# A minibinder on the helical face of a DUF4145 protein

The surface we are looking at is mostly helical, a stretch of hydrophobic side chains with charged residues along its edges. It belongs to a DUF4145 domain-containing protein from Paenibacillus, and a 92-residue minibinder covers it.

Here is the target: MDRREELMIRAKKLDERYGDQLEVIANKFEEQYEKFMLETEGENYFQIILRSHLYIEFEMAEILNSKLTHPQELGDKLAFNVALKILLAIGAIPLDLKAPINFLNRIRNKYAHELDFQFDEETFEKFVDTFAIGFDRSVDIYRNGLNDYSLLKSLKQVLFSLWVALIGYRLISEDIATELNNL

And here is the starting binder: FFEKLRELVDEMKDLVKYEPDSDGGYIFLNLMEEIIDVYEEDDDDLDDDDIKELIEALTIVLNLFEKFNFPVLRAYGNPVKEFQKIIKEKLN

Structure prediction before any mutation:
């Protein structure tokens, strides 16, 4: 039959089957995006790092809840590093996220325990170095924006990119992705 | 016109590789390319109704793509907006 008509029918069938589901997911992400941006607003490095760490910890806990058969058996006081180890061990998040999440946790702990710790550009470069190739675009934005670069803006962007990676694992079910791949 | 749309689809493909489930995003982009290919084959013969049909099909798939890849598009920039602009200008 007409090839243009066949393609229009495919497009309309995809929209009919997945349009509402994807709209719900996009709206949930938008709500979380607005909260994240509000909570990391400002110029205080410790506040930005602490708040981003809390949001990332929340997403890790939610991924665990969705991937485990009996997540309640872990209780409600799971340490950050233990949650990360479990997520990595069960393959719920890629190993590439291990280094940047561990580095963020170490920086947050330094703020909590070292009175004179200051987040500086050397620390930020080490943080960026923990990101695998999959986060190169965020690093490139940081480096390519040198004339308008600020350490604060660059840190917020990298933290946002890390949080975005995790919220994708929470909000997009493997069932939806698998069904799309089988079309 | 068609070359610019392909450049934007290629840019979208580069962004999709940062998604945890990138294969799902490619389904939409491959369909958009197939639509572009079919209409470009008859470029000299396209009338106004053909262009409206092309834009309708592309808009449906583009909207699904944007919703599926919403987190990455927010993180890295959004070529979907430029694509929408180009197809809107073609209608005028």
């Amino acid at each position: 039959m007409d090839r243009r008509e066949e393609l229009m029918i495919r497009a309309k069938k995809l929209d009919e089957r997945y349009g509402d589901q994807l709209e719900v997911i996009a709206n949930k992400f938008e709500e979380q995006y607005e909260k994240f941006m509000l909570e990391t607003e400002g110029e205080n490095y410790f506040q930005i790092i602490l708040r981003s760490h809390l949001y990332i910890e929340f997403e890790m806990a939610e991924i665990l809840n969705s991937k485990l058969t009996h997540p309640q058996e872990l209780g409600d006081k799971l340490a950050f590093n233990v949650a990360l180890k479990i997520l990595l061990a069960i393959g719920a998040i890629p190993l590439d996220l291990k280094a940047p999440i561990n580095f963020l946790n170490r920086i947050r702990n330094k703020y909590a325990h070292e009175l004179d710790f200051q987040f500086d550009e050397e620390t930020f470069e080490k943080f960026v170095d923990t990101f695998a190739i999959g986060f190169d675009r965020s690093v490139d934005i940081y480096r390519n924006g040198l004339n308008d670069y600020s350490l604060l803006k660059s840190l917020k962007q990298v933290l946002f990119s890390l949080w975005v990676a995790l919220i994708g694992y929470r909000l997009i079910s493997e069932d939806i992705a698998t069904e799309l791949n089988n079309l | 016109f068609f070359e610019k749309l392909r450049e934007l689809v290629d840019e979208m493909k580069d962004l999709v590789k940062y998604e945890p489930d990138s294969d799902g995003g490619y389904i939409f982009l491959n369909l958009m390319e197939e639509i572009i290919d079919v209409y470009e084959e008859d470029d000299d013969d396209l009338d106004d109704d053909d262009i409206k049909e092309l834009i309708e099909a592309l808009t449906i798939v583009l909207n699904l793509f944007e919703k599926f890849n919403f987190p990455v598009l927010r993180a890295y920039g959004n070529p979907v907006k430029e694509f929408q602009k180009i197809i809107k200008e073609k209608l005028n």

The binder's second and third helices lie across the target's N-terminal region, from R3 to Y33, and reach C-terminal residues such as V164 and L180. The loop before the second helix sits near target Y169.

Every structure and outcome here comes from computation, and none from experiment. Each mutant carries one or more swaps in the binder and is compared with the best design so far, the incumbent.

## The second and third helices

We begin with D42K+A57I+K67M, and predicted affinity is lower. Binder D42 forms a salt bridge with target R4, whereas lysine, sharing the arginine's charge, finds no steady partner. Methionine at 67 keeps the packing against target L22, E23 and A26 but cannot pair with E23. Isoleucine at 57 touches target M8, as alanine does. The broken charge pairs are plausible causes, even though binder E53 picks up R4.

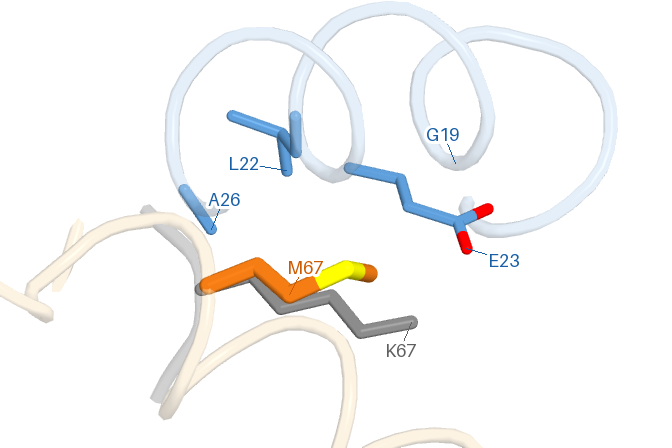
K67M beside target L22, E23 and A26, with the old side chain in gray, the new one in orange and target residues in blue. Each close-up shows one of several predicted models, with close polar atoms joined by dashes; the text follows the consensus of the predictions, so the two can differ.

Next, I27L+L64V+Y76W brings a large predicted loss. Leucine at 27 trades target N181 for L183, and the shorter valine at 64 no longer reaches target L14. Tryptophan at 76 gives up target R137 and spreads onto F135 and V139. Thinner packing at 64 or an awkwardly big ring at 76 could be responsible, but we cannot separate the three.

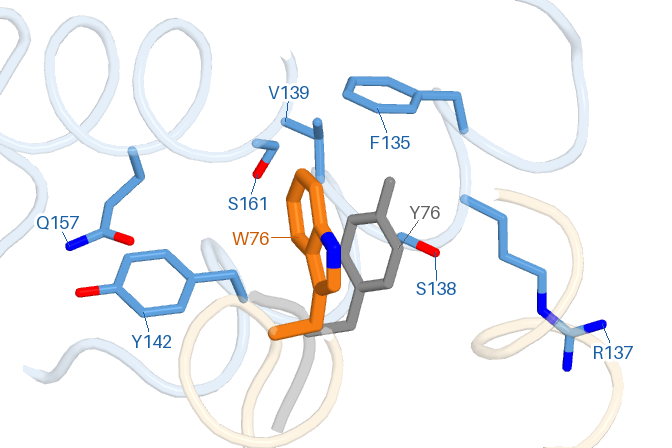
Y76W among target F135, R137, S138, V139 and S161.

I27T+P71A+R74K scores level with the incumbent, which remains the starting design. Threonine at 27 still packs on target L180 and hydrogen-bonds to its backbone. Alanine at 71 keeps target F29 and adds V164. Lysine at 74 does what arginine does, lying against target F29 and Y33 while pairing with E30. The main jobs seem to be covered either way.

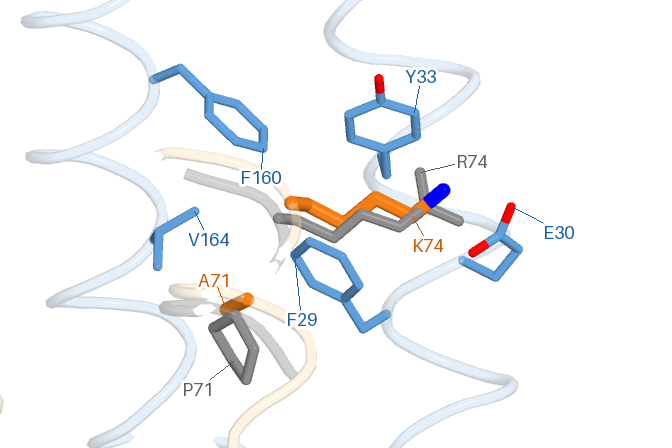
R74K and P71A near target F29, E30, Y33 and V164.

## The loop after the first helix

With D21Y alone, predicted affinity is higher. The aspartate touches only target A177, while the tyrosine lies against A165, G168, Y169 and I172. A helix with an alanine and a glycine on its face leaves room for a flat ring, which probably suits this patch better than a charge does. The whole pose shifts too, and binder E19 gains hydrogen bonds to target Y142 and S161. This mutant becomes the incumbent.

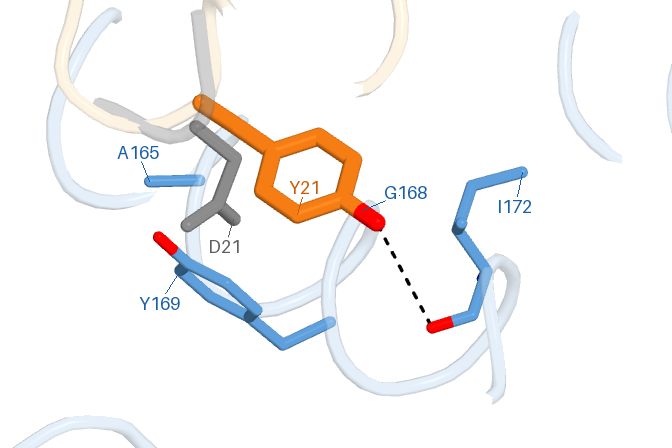
D21Y with target A165, G168, Y169 and I172, the old binder laid onto the new pose.

Next door, P20G is expected to hurt. In the shifted pose, the proline packs against target F131, F135 and A165, but glycine only grazes Y169. Binder E19 loses both hydrogen bonds as well. Removing the side chain likely costs packing and loosens the loop.

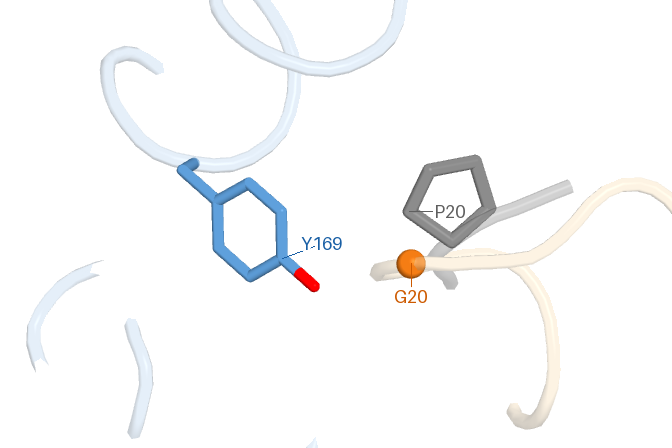
P20G near target Y169, the old binder laid onto the new pose.

P20A+S22A+F70L gives a predicted gain. Alanine at 20 rests on target Y169, and binder position 22 has no steady contact before or after. Over on the third helix, F70 has no lasting contact in the incumbent, whereas leucine settles against target A26, F29 and E30. The pose moves again, costing binder E19 its hydrogen bonds but bringing binder F28 onto target L14. The leucine's fit is an attractive explanation, though it is never tested alone. All three swaps join D21Y in the new incumbent.

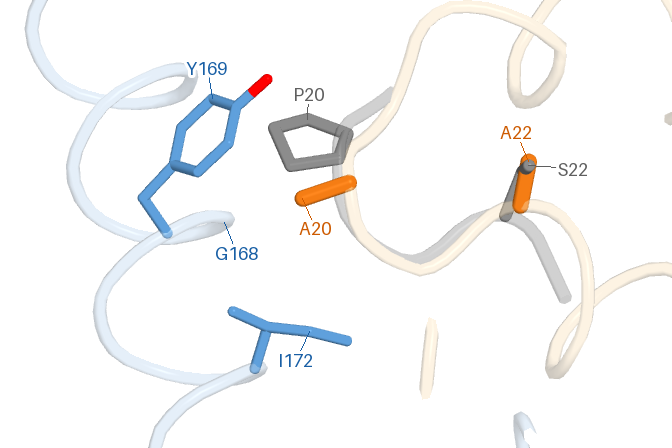
P20A and S22A beside target G168, Y169 and I172, the old binder laid onto the new pose.

## The fourth helix and the loop's surroundings

K90A leaves predicted affinity essentially unchanged, and the incumbent stays. Neither lysine nor alanine at this fourth-helix position holds a contact with the target, so the small rearrangements around the binder's loop appear to matter little.

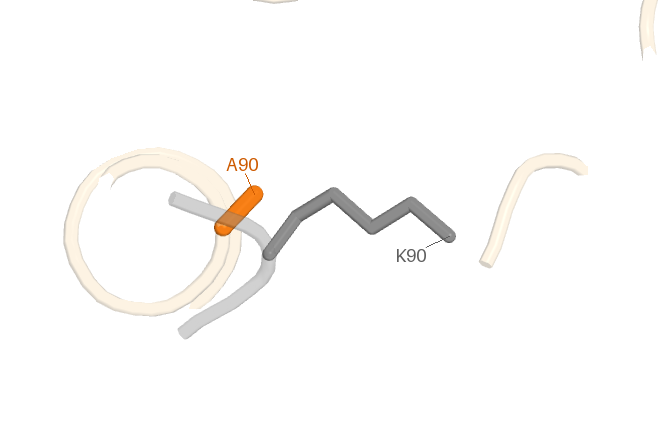
K90A, with no target residue close enough to draw.

A20L+V38I+V72I scores far below the incumbent. Leucine at 20 leaves target Y169 for L97, F135 and A165. Isoleucine at 38 keeps target R3 and L7 but loses R4, and at 72 a faint contact with target V164 disappears. Each swap adds bulk, so crowding is possible, but we cannot say where.

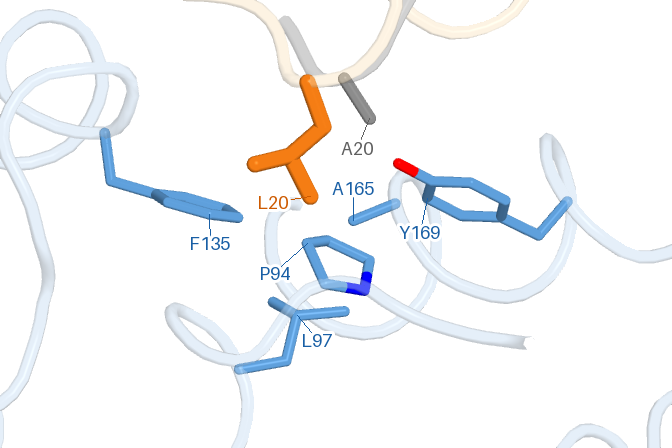
A20L among target L97, F135, A165 and Y169, the old binder laid onto the new pose.

For Y18L, we see a predicted loss. Both side chains pack on target G134, so the contacts do not explain it. Perhaps a flat ring covers the exposed backbone of a glycine better than a branched chain can.

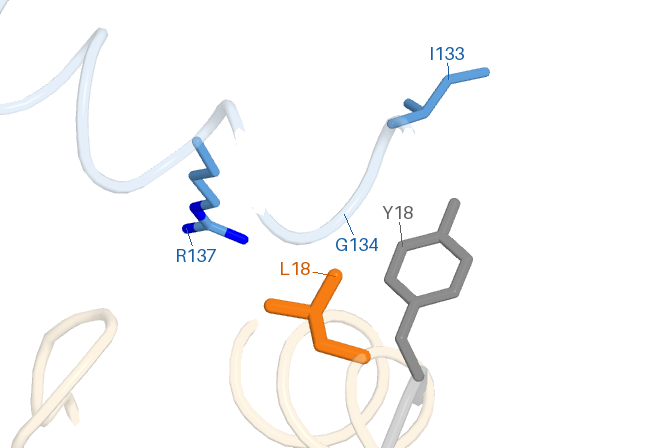
Y18L beside target I133, G134 and R137.

## The middle of the interface and its edges

I35D is expected to hurt badly. The isoleucine, on the second helix, packs against target L7, and with aspartate the complex can no longer be modelled with confidence. We have no new contacts to read, but burying a charge against a leucine means stripping away its water with nothing offered in return, a likely reason.

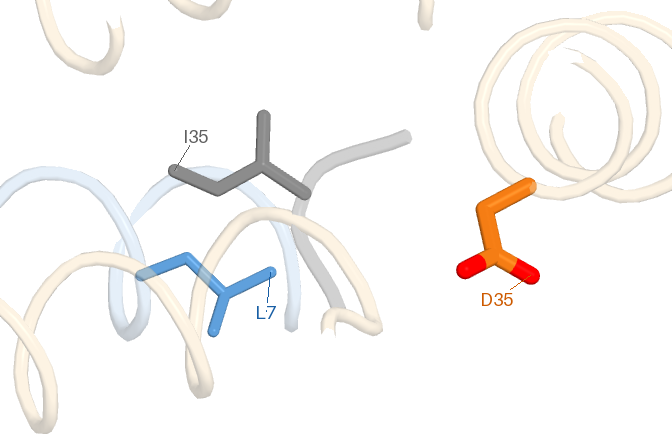
I35D beside target L7, the variant laid onto the earlier design's pose.

Predicted affinity is also much lower for F28Q+E53R+F68Y. Binder F28 packs between target L14 and L180, while glutamine only brushes L180. Tyrosine at 68 keeps target L22 and L180 and exchanges A177 for I172. Position 53 hardly reaches target M8 with either residue. I would suspect the polar groups brought into a greasy patch at 28 and 68, without being able to divide the blame.

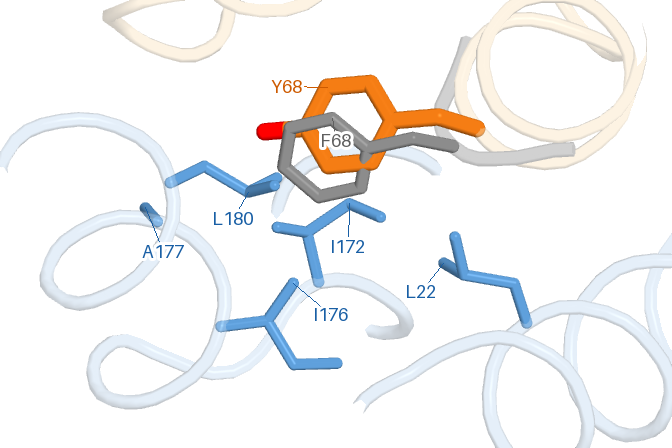
F68Y among target L22, I172, A177 and L180.

E53Y by itself scores below the incumbent. The glutamate only skims target M8, whereas tyrosine packs on E5 and M8 and hydrogen-bonds to E5. So added contacts need not mean a predicted gain. Elsewhere, binder V38 loses target R4 and binder D23 loses target N181. Removing a negative charge near R4 may also count.

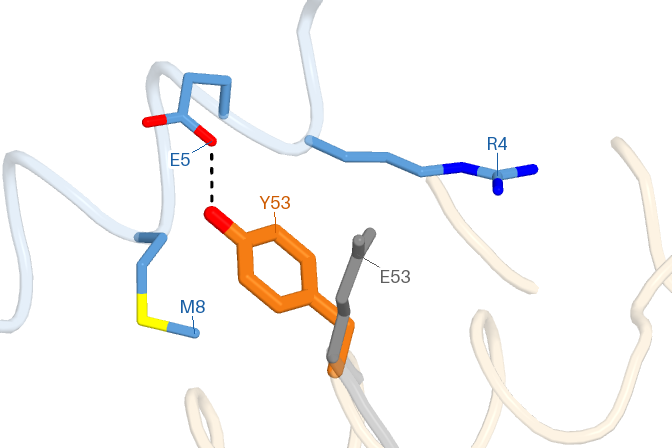
E53Y near target R4, E5 and M8.

## The third helix and its flanks

D14E+L70F+A75I produces a large predicted loss. Binder position 14 gives up a marginal touch on target R137. Phenylalanine, back at 70, again lacks a steady contact, leaving the leucine's place on target A26, F29 and E30 unfilled. Binder A75 packs on target F160 and V164 and makes a backbone hydrogen bond to Q157; isoleucine loses both that bond and V164. This spot may simply be too tight for a branched side chain, though the reversal at 70 could contribute as much.

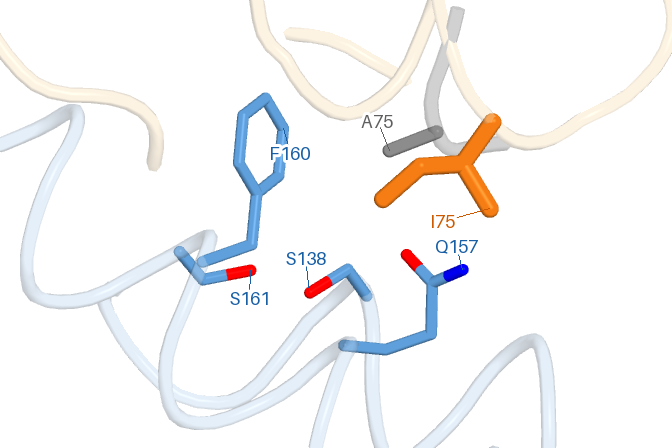
A75I beside target Q157, F160 and S161, the old binder laid onto the new pose.

With L54M, predicted affinity is lower. Neither residue has a steady contact with the target, so any effect is presumably indirect. The salt bridge from binder E56 to target K12 disappears, perhaps because the third helix sits differently.

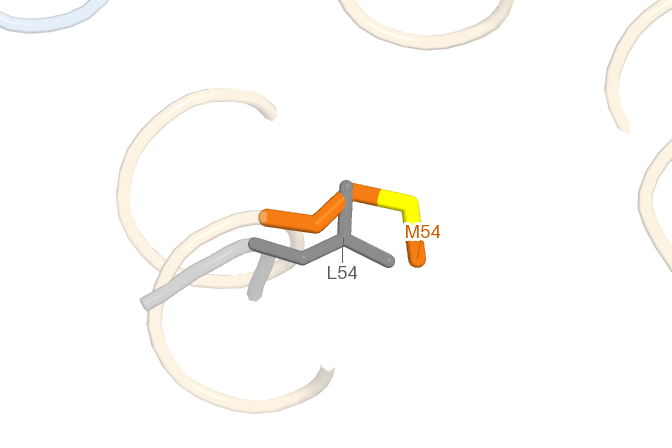
L54M, with no target residue near enough to be shown.

L46M+D50E+E53T is expected to hurt as well. Methionine at 46 drops a faint contact with target R4, glutamate at 50 keeps the salt bridge to R4, and threonine at 53 still only grazes target M8. These modest changes explain little, though, as with E53Y, an acid is gone from 53 and binder V38 loses R4.

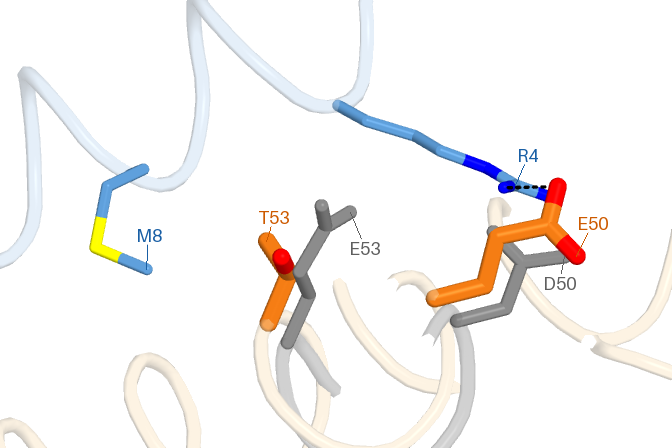
D50E and E53T near target R4 and M8.

## The whole interface

The best design overall carries P20A+D21Y+S22A+F70L. Its predicted affinity is far higher than that of the start, and its interface is modelled with confidence.

Its sequence is: FFEKLRELVDEMKDLVKYEAYADGGYIFLNLMEEIIDVYEEDDDDLDDDDIKELIEALTIVLNLFEKFNLPVLRAYGNPVKEFQKIIKEKLN

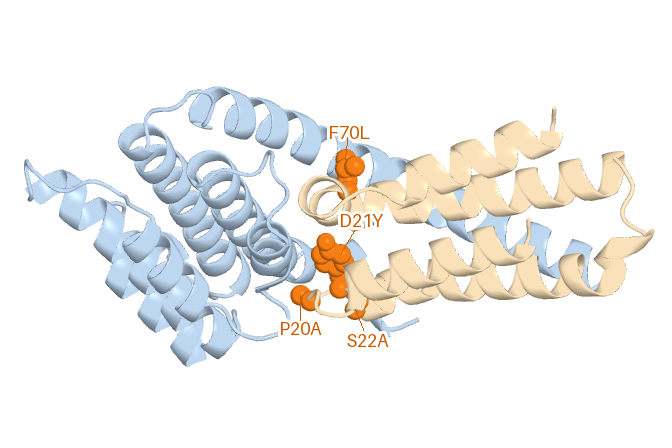
The final complex, with the target in pale blue, the binder in pale orange and the side chains that differ from the start as orange spheres.

So what does this target want? The predictions favor a hydrophobic center: binder I35 on target L7, and binder F28, L64 and F68 over target L14, L22 and L180. In the loop, they favor tyrosines at 18 and 21, against target G134 and G168, with alanine at 20. Along the third helix, they favor leucine at 70 by target F29, a small residue at 75 and tyrosine at 76. Around the edge, they favor complementary charges: binder D42 and D50 for target R4, binder K67 for target E23, and arginine or lysine at 74 for target E30.

The predictions argue against a charge at 35, glycine at 20, leucine at 18, methionine at 54 and tyrosine at 53. More tentatively, since these swaps come only in groups, they discourage polar groups at 28 and 68, extra bulk at 75 and 76, and breaking the salt bridges at the edge.